The starting design is a 69-residue helical minibinder that rests its first and third helices against an HTH marR-type domain-containing protein from Desulfovibrionaceae. Every structure and outcome here reflects how a prediction model sees the interface, and none comes from a lab measurement.

Target sequence: MPISDQRKRTSGAPESSVDMKIKEQSDTPSRPNGHATGHDLHDLFQDVFALHVSLSAAMDSVHEHAGLRTPQVRVANRLSDGPATVPHVATDLAVSRQYVQTVCNELQEQGLMEFVENPRHKRSKLVALTEKGQKALAQTRENEAAFIQQSLPDICSRQVTEASALLRELRERMEETRFEGRENS

Starting binder: SQLAAQEYMLDMMADFGRKQVKNNPEGQKEFEELAKKAKDAIKSKDEDETMTRFHELHDLLVELVRENQ

Modelled complex:
């Protein structure tokens, strides 16, 4: 009789008739209206995190084959939207300013990025991709897409659409909850 | 709250990291040291240090996944 994690988060099993139920099957009940439980959603979030790390590892390999580090590609992607200051890039990528500065120095050494004058603030330099940097980024994007297509050639497009919509809804609702709870911290 | 979200993320990284360092004592020691630094940064409410420690943990986890493949 296997025993697993039945007891803790679930309480109400009617133990008397199956006290020796053998502690099996526990008793995390499904919600009657077909909605996911908090535990179901927590497991999903674990899966999302694991997927993110696995994708990052795969992208590191793709980027290294092209002579780049993934942090360099992240910063270059942001700069493809236009020049920005180091603090602005750091905010947009949710990383430290030191992280961005280090990556920008590497990109500059490779001729992929340059510092340019900021016409609005002459003491605050902008970072921008060079023409060589734009071409390197475009090639990298092609390499990424090719890898994903080759690795995952048979994924159902309807499932992708449904998953994307669910993840967007969850993210938006979690952001609303964080906003509403901010005053209590 | 921000503290609860940071602790949730650290717990998630820890759960994932334990799977990646099975049979890797050096990786386990390195992960535990960085996780402790992240926990201390969260407690000190130093957002820049917390961000730095989370990136270090993230990069280590990515490296561990690559080593396990």
């Amino acid at each position: 009789m296997p025993i697993s994690d039945q007891r803790k988060r679930t309480s109400g099993a009617p133990e008397s008739s199956v006290d020796m139920k053998i502690k099996e099957q526990s008793d995390t009940p499904s919600r009657p209206n077909g909605h996911a439980t908090g535990h179901d959603l927590h497991d999903l979030f674990q899966d999302v995190f694991a997927l993110h790390v696995s994708l990052s590892a795969a992208m590191d390999s793709v980027h290294e084959h092209a002579g780049l580090r993934t942090p360099q590609v992240r910063v270059a992607n942001r700069l493809s939207d236009g020049p920005a200051t180091v603090p602005h890039v750091a905010t947009d990528l949710a990383v430290s300013r030191q992280y961005v500065q280090t990556v920008c120095n590497e990109l500059q050494e490779q001729g992929l990025m340059e510092f340019v004058e900021n016409p609005r603030h002459k003491r605050s330099k902008l970072v921008a991709l060079t023409e060589k940097g734009q071409k390197a980024l475009a090639q990298t994007r092609e390499n990424e897409a090719a890898f994903i297509q080759q690795s995952l050639p048979d994924i159902c497009s309807r499932q992708v659409t449904e998953a994307s919509a669910l993840l967007r809804e969850l993210r938006e609702r979690m952001e609303e909850t964080r906003f509403e709870g901010r005053e209590n911290s | 709250s921000q503290l609860a979200a940071q602790e949730y993320m650290l717990d998630m990284m820890a759960d994932f990291g334990r799977k990646q360092v099975k049979n890797n004592p050096e990786g386990q020691k390195e992960f535990e040291e960085l996780a402790k630094k992240a926990k201390d940064a969260i407690k000190s409410k130093d957002e820049d240090e917390t961000m730095t420690r989370f990136h270090e943990l993230h990069d280590l986890l990515v490296e561990l996944v690559r080593e396990n493949q």

On the binder's first helix, Met12, Met13 and Phe16 gather around the target's Phe49, while Tyr8 and Asp15 hydrogen-bond to the target's His42 and Gln46. The third helix follows the same target helix farther along: binder His58 hydrogen-bonds to His52, Val62 and Val65 lie against Ala57, and Arg66 forms a salt bridge with Glu64. The binder's Met51 and His55 reach a target loop at Val95.

Each trial mutates the working design, meaning the best binder so far, and is judged against it.

## Trial 1: Arginine at position 12

In which direction does p.Met12Arg push predicted binding? Downward. The binder's Met12 lies against the target's Phe45, Gln46 and Phe49. Arginine hydrogen-bonds to Gln46 and still touches Phe49, but it loses Phe45, and the binder shifts. The new bonding probably fails to repay the cost of putting a charge beside aromatic rings. Met12 stays.

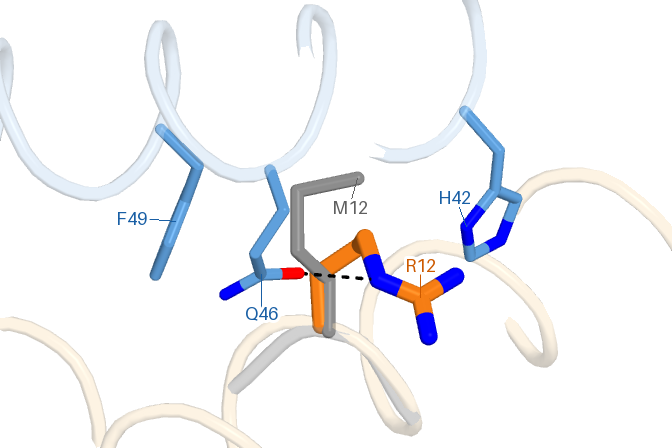
The p.Met12Arg site near target His42, Gln46 and Phe49, with the old side chain in gray, the new one in orange and target residues in blue. The close-ups each come from a single predicted structure, whose polar contacts are dashed; the text counts only contacts that most of the models share.

## Trial 2: Glutamine at position 55

Is p.His55Gln a good idea or a bad one for binding? A good one: predicted affinity rises. The binder's histidine touches the target's Val95. Glutamine keeps that contact and adds the target's Tyr99 as the binder resettles. Its flexible, neutral side chain may fit between these residues more easily than a ring does. Gln55 joins the working design.

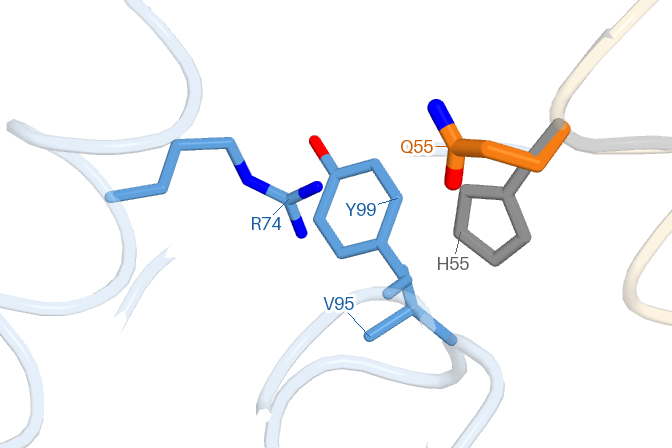
The p.His55Gln site with target Arg74, Val95 and Tyr99.

## Trial 3: A pair of histidines

Does p.Tyr8His + p.Lys39His weaken or strengthen binding? The prediction is that it weakens it. The binder's Tyr8 both rests against the target's His42 and hydrogen-bonds to it, whereas the shorter histidine keeps the contact without the bond. Binder position 39, on the second helix, has no lasting hold on the target with either residue. The missing bond is the likelier cause, though the mutations are not tested separately. Both are dropped.

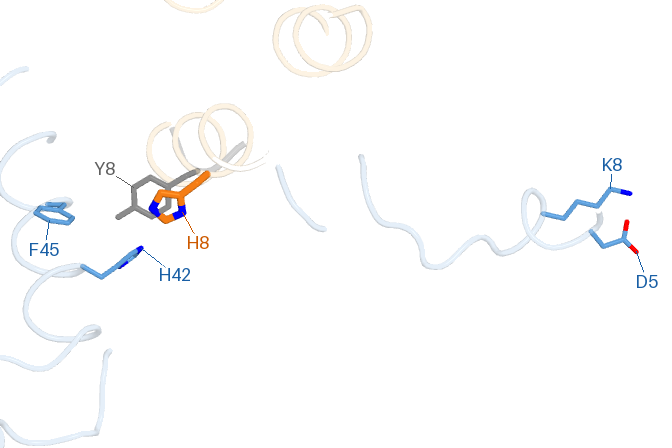
The p.Tyr8His site with target His42 and Phe45.

## Trial 4: Positions 18 and 31

Which way does p.Arg18Met + p.Phe31Tyr move modelled binding? Nowhere much; it stays about level. Neither binder position engages the target consistently, before or after. The binder moves somewhat, but removing a charge and adding a hydroxyl at these sites seem to matter little. The working design is unchanged.

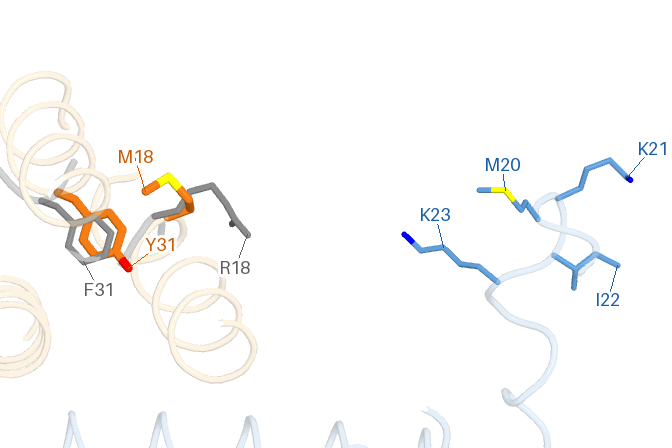
The p.Arg18Met + p.Phe31Tyr mutations, with target Met20, Lys21, Ile22 and Lys23.

## Trial 5: Two phenylalanines and an alanine

What about p.Tyr8Phe + p.Met12Phe + p.Val65Ala, good idea or bad? Bad, as predicted binding drops. Without its hydroxyl, binder residue 8 lets go of the target's His42. Phe12 picks up His42, keeps methionine's partners and adds a backbone hydrogen bond with the target's Gln46. Ala65, however, only grazes the target's Val53 and Ala57, which valine covers.

In the shifted complex, binder Leu61 gains target Val53, while binder Arg66 loses a salt bridge to target Asp60. The losses appear to outweigh the gains, but no single mutation can be blamed. None is kept.

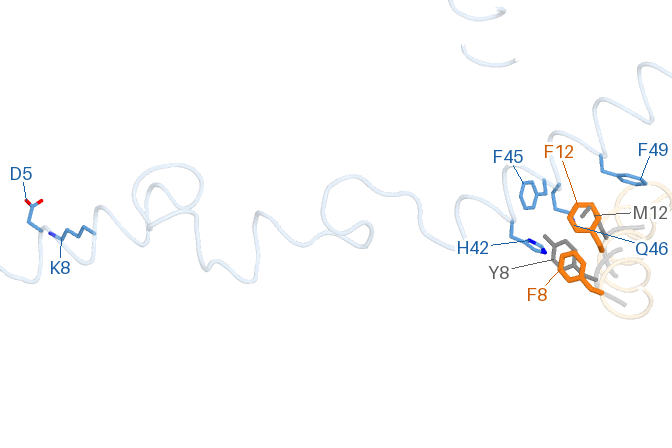
The p.Met12Phe and p.Tyr8Phe sites with target His42, Phe45, Gln46 and Phe49.

## Trial 6: Position 12 alongside Gln55

With Gln55 in place, does p.Met12Arg strengthen or weaken binding? It weakens it in the model, as before. Arginine again hydrogen-bonds to the target's Gln46, but now gives up methionine's packing against both Phe45 and Phe49. The binder moves, and its Tyr8 loses the hydrogen bond to target His42. The same result on two backgrounds suggests that this site values nonpolar contact over extra hydrogen bonding. Met12 is retained.

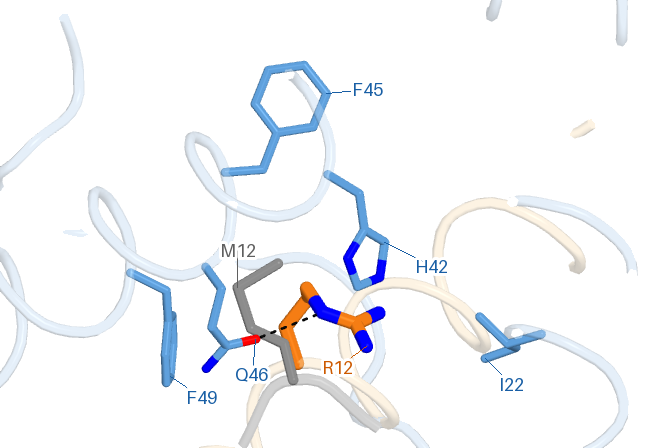
The p.Met12Arg site with target His42, Phe45, Gln46 and Phe49.

## Trial 7: Tryptophan at position 18

Where does p.Arg18Trp send predicted affinity? It stays roughly put. Like the arginine it replaces, tryptophan finds no regular partner on the target, so its large ring seems to have nothing to bury itself against. A hydrogen bond from binder Asp15 to target Gln46 reappears without a clear benefit. Arg18 stays.

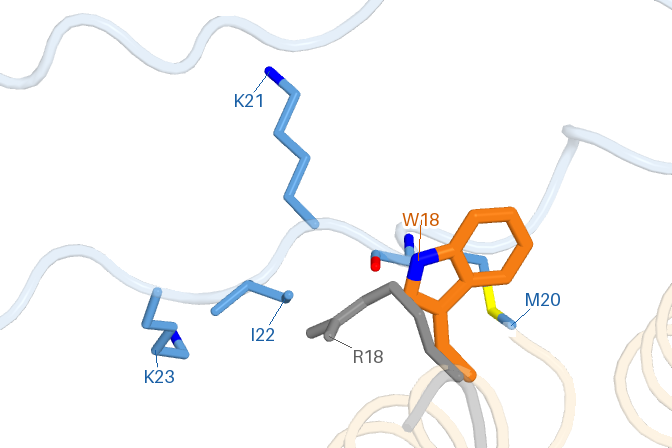
The p.Arg18Trp site with target Met20, Lys21, Ile22 and Lys23.

## Trial 8: Moving charges around

Is p.Met9Lys + p.Arg18Gln + p.Val62Arg good or bad for binding? Bad; computed affinity falls. The binder's Met9 touches the target's Phe49 in the working design, and lysine does not. Position 18 remains out of contact. Arg62 keeps valine's contacts with the target's Ser56 and Ala57 and forms a salt bridge with Asp60.

The binder's Arg66 loses its own bridge to Asp60, though, so one arginine may simply be displacing the other. As the binder shifts, its His58 settles against target His52 and its Met12 leaves target Phe45. Thinner coverage of the phenylalanines plausibly contributes, and the set is discarded.

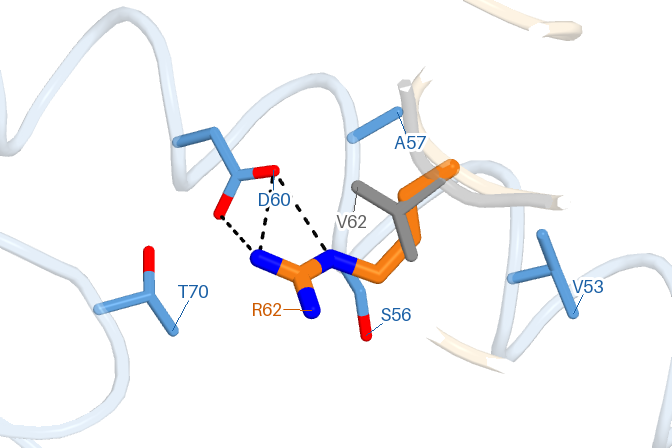
The p.Val62Arg site with target Val53, Ser56, Ala57 and Asp60.

## Trial 9: Positions 8, 55 and 62

Does p.Tyr8Trp + p.Gln55Ser + p.Val62Ile loosen or tighten binding? It is predicted to loosen it. The binder's Trp8 abandons the target's His42 and merely brushes Phe45. Ser55 holds the target's Val95 but, being shorter than glutamine, no longer reaches Tyr99. Ile62 adds the target's Val53 to valine's contacts, and the binder repositions. Either loss could account for the decline, so isoleucine's own effect is unclear. All three are left behind.

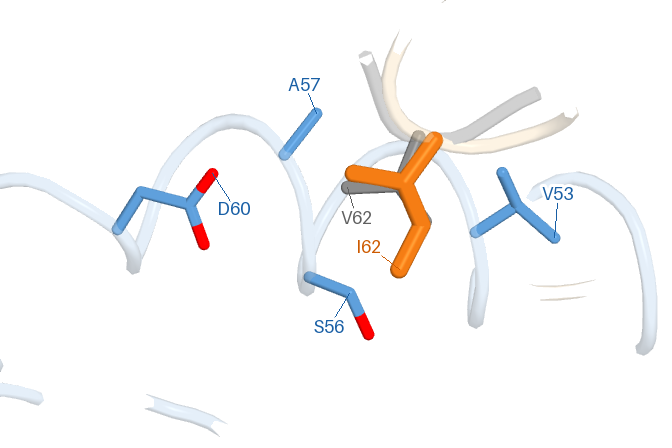
The p.Val62Ile site with target Val53, Ser56, Ala57 and Asp60.

## Trial 10: Tyrosine at 31, leucine at 62

In which direction does p.Phe31Tyr + p.Val62Leu push modelled binding? Steeply downward. Binder residue 31 stays off the target, while Leu62 adds target Val53 to Ser56 and Ala57. The binder shifts, bringing its His58 against target His52 and taking its Met12 off target Phe45.

Because p.Phe31Tyr was part of a neutral pair earlier, leucine is the stronger suspect. A larger side chain facing the small Ser56 and Ala57 may disturb how the helices sit together, although the contacts alone don't explain so large a fall. Neither mutation is kept.

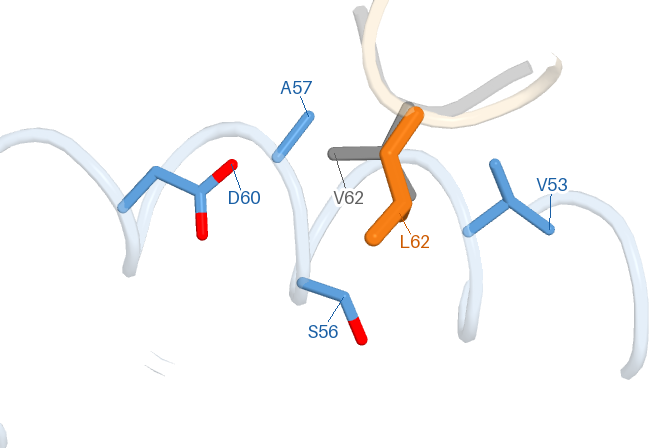
The p.Val62Leu site with target Val53, Ser56, Ala57 and Asp60.

## Trial 11: Positions 8 and 15

Is p.Tyr8Thr + p.Asp15Asn a good move or a bad one? A bad one, with predicted binding lower. The binder's Thr8 has a hydroxyl but lacks tyrosine's reach, and it loses the target's His42 entirely. Residue 15 only skims the target's Gln46, as aspartate or asparagine. The binder also shifts and loses salt bridges from its Asp48 to target Arg97 and from its Arg66 to target Asp60. These losses probably add up, and the working design stands.

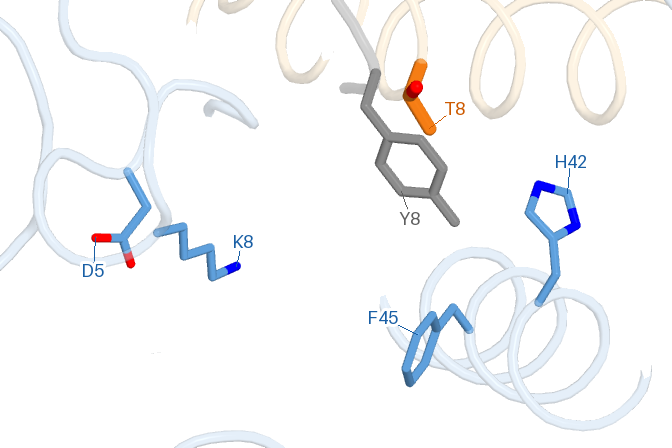
The p.Tyr8Thr site with target His42 and Phe45.

## Trial 12: Shorter acids

Does p.Glu7Asp + p.Glu32Asp weaken or strengthen binding? Neither; the prediction is about steady. Both mutations shorten a binder side chain while keeping its negative charge, and neither position has a persistent target partner in this comparison. The binder's placement changes a little to no evident effect, and the glutamates remain.

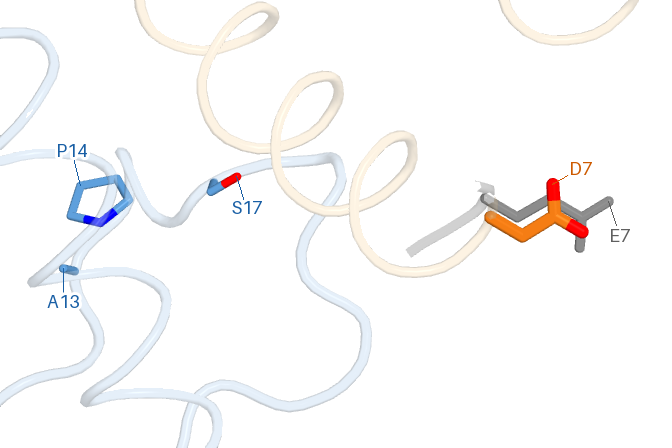
The p.Glu7Asp site with target Ala13, Pro14 and Ser17.

## Trial 13: Isoleucine at 12, phenylalanine at 58

Which way does p.Met12Ile + p.His58Phe move predicted affinity? Upward. The binder's Ile12 stays nonpolar and keeps the target's Gln46 and Phe49, though it misses Phe45. At binder position 58, histidine's hydrogen bond to target His52 gives way to a phenyl ring nestled among the target's Phe49, His52, Val53 and Ser56. The binder adjusts, and its Asp15 hydrogen-bonds to target Gln46.

Burying a ring against this largely nonpolar patch is the most plausible source of the gain, but the two mutations are only tested together. Both enter the working design.

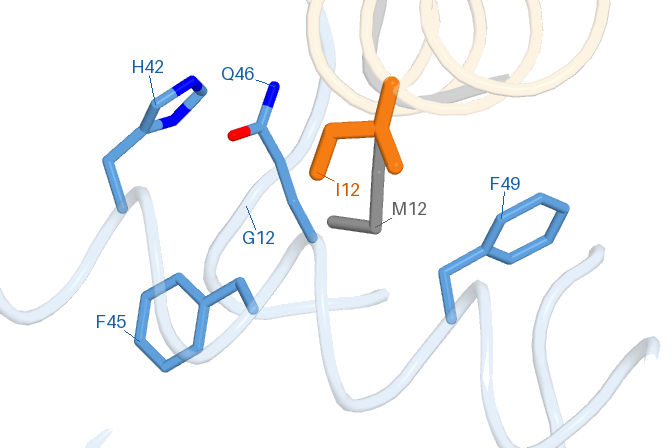
The p.Met12Ile site with target His42, Phe45, Gln46 and Phe49.

## Trial 14: Near the binder's N-terminus

Is p.Gln2Met + p.Glu7Arg good or bad for binding? Neither, really; modelled binding holds about even. Binder residue 2 makes no sustained contact in either form. Glu7 touches the target's Pro14 in the current working design, and arginine gives that up as the binder shifts. That peripheral contact appears to be worth little. The pair is not carried forward.

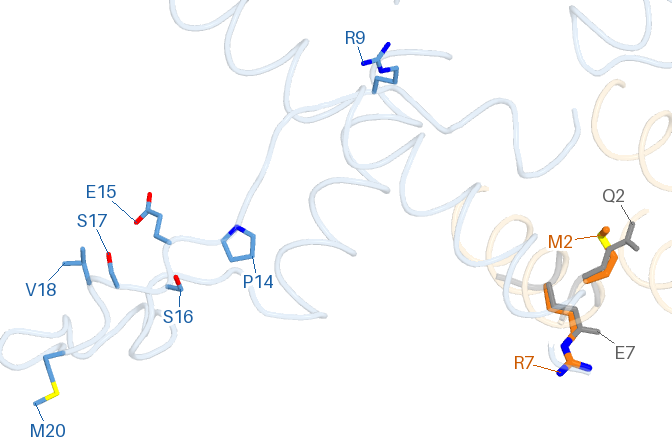
The p.Glu7Arg + p.Gln2Met mutations, with target Arg9, Pro14, Glu15 and Ser16.

## Trial 15: Along the third helix

Does p.Met51Leu + p.Phe54Arg + p.Leu61Asn weaken or strengthen binding? It strengthens it, according to the model. Binder residue 51 slides along the target loop, from Ala94 and Val95 as methionine to Val95 and Ser96 as leucine. Arg54 lightly touches the target's Ala94, where phenylalanine has no regular contact. Asn61 keeps leucine's contact with target Phe49 and adds Val53.

The binder reseats, and its Asp15 loses the hydrogen bond to target Gln46. A better overall fit of the third helix is one possibility, but the contacts don't say why a polar asparagine is tolerated beside nonpolar residues, or which mutation helps. All three are kept.

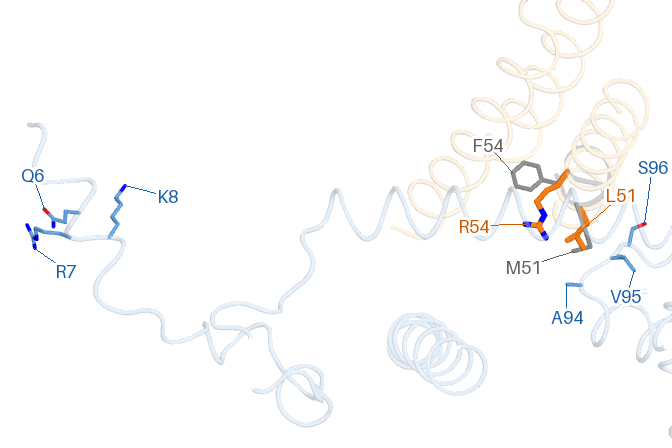
The p.Met51Leu and p.Phe54Arg sites with target Ala94, Val95 and Ser96.

## The resulting design

The best design carries p.Met12Ile + p.Met51Leu + p.Phe54Arg + p.His55Gln + p.His58Phe + p.Leu61Asn. It is predicted to bind far better than the start, and its interface is modelled with confidence.

Final binder: SQLAAQEYMLDIMADFGRKQVKNNPEGQKEFEELAKKAKDAIKSKDEDETLTRRQELFDLNVELVRENQ

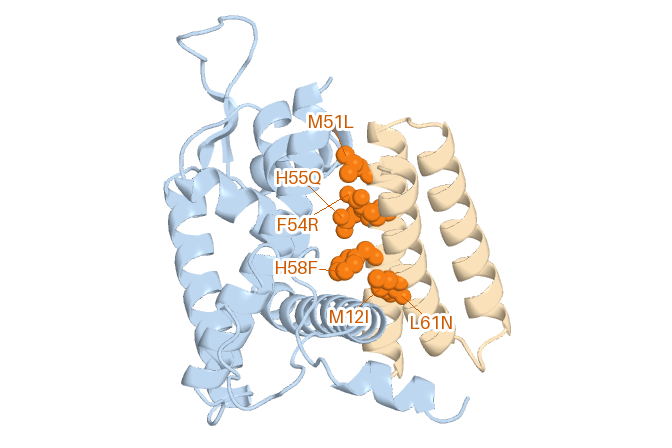
The whole final complex, with the target in pale blue, the binder in pale orange and side chains that differ from the start as orange spheres.

## What this target wants

The predictions favor nonpolar coverage of the target's Phe45, Phe49 and Val53. The binder's Ile12, Met13, Phe16 and Phe58 surround Phe49, with Asn61 alongside, and Ile12 reaches Phe45 in the final model. Arginine at binder position 12 lowers predicted binding despite its hydrogen bonds.

At one end of this patch, the models favor tyrosine at binder position 8, with the length and hydroxyl to bond to target His42. Every replacement loses that bond and belongs to a design predicted to be weaker, though always with other mutations. At the other end, they favor compact valines at binder positions 62 and 65, against the target's Val53, Ser56 and Ala57. Enlarging residue 62, especially to leucine, or shrinking residue 65 accompanies lower predicted affinity.

Around the edges, the favored design sets Leu51 against the target's Val95 and Ser96 and Gln55 against Tyr99, the latter being the only gain traced to a single mutation. Salt bridges link binder Asp48 to target Arg97, and binder Arg66 to target Asp60 and Glu64, and these look worth preserving. The changes tried at binder positions 2, 7, 18 and 32 offer little predicted benefit.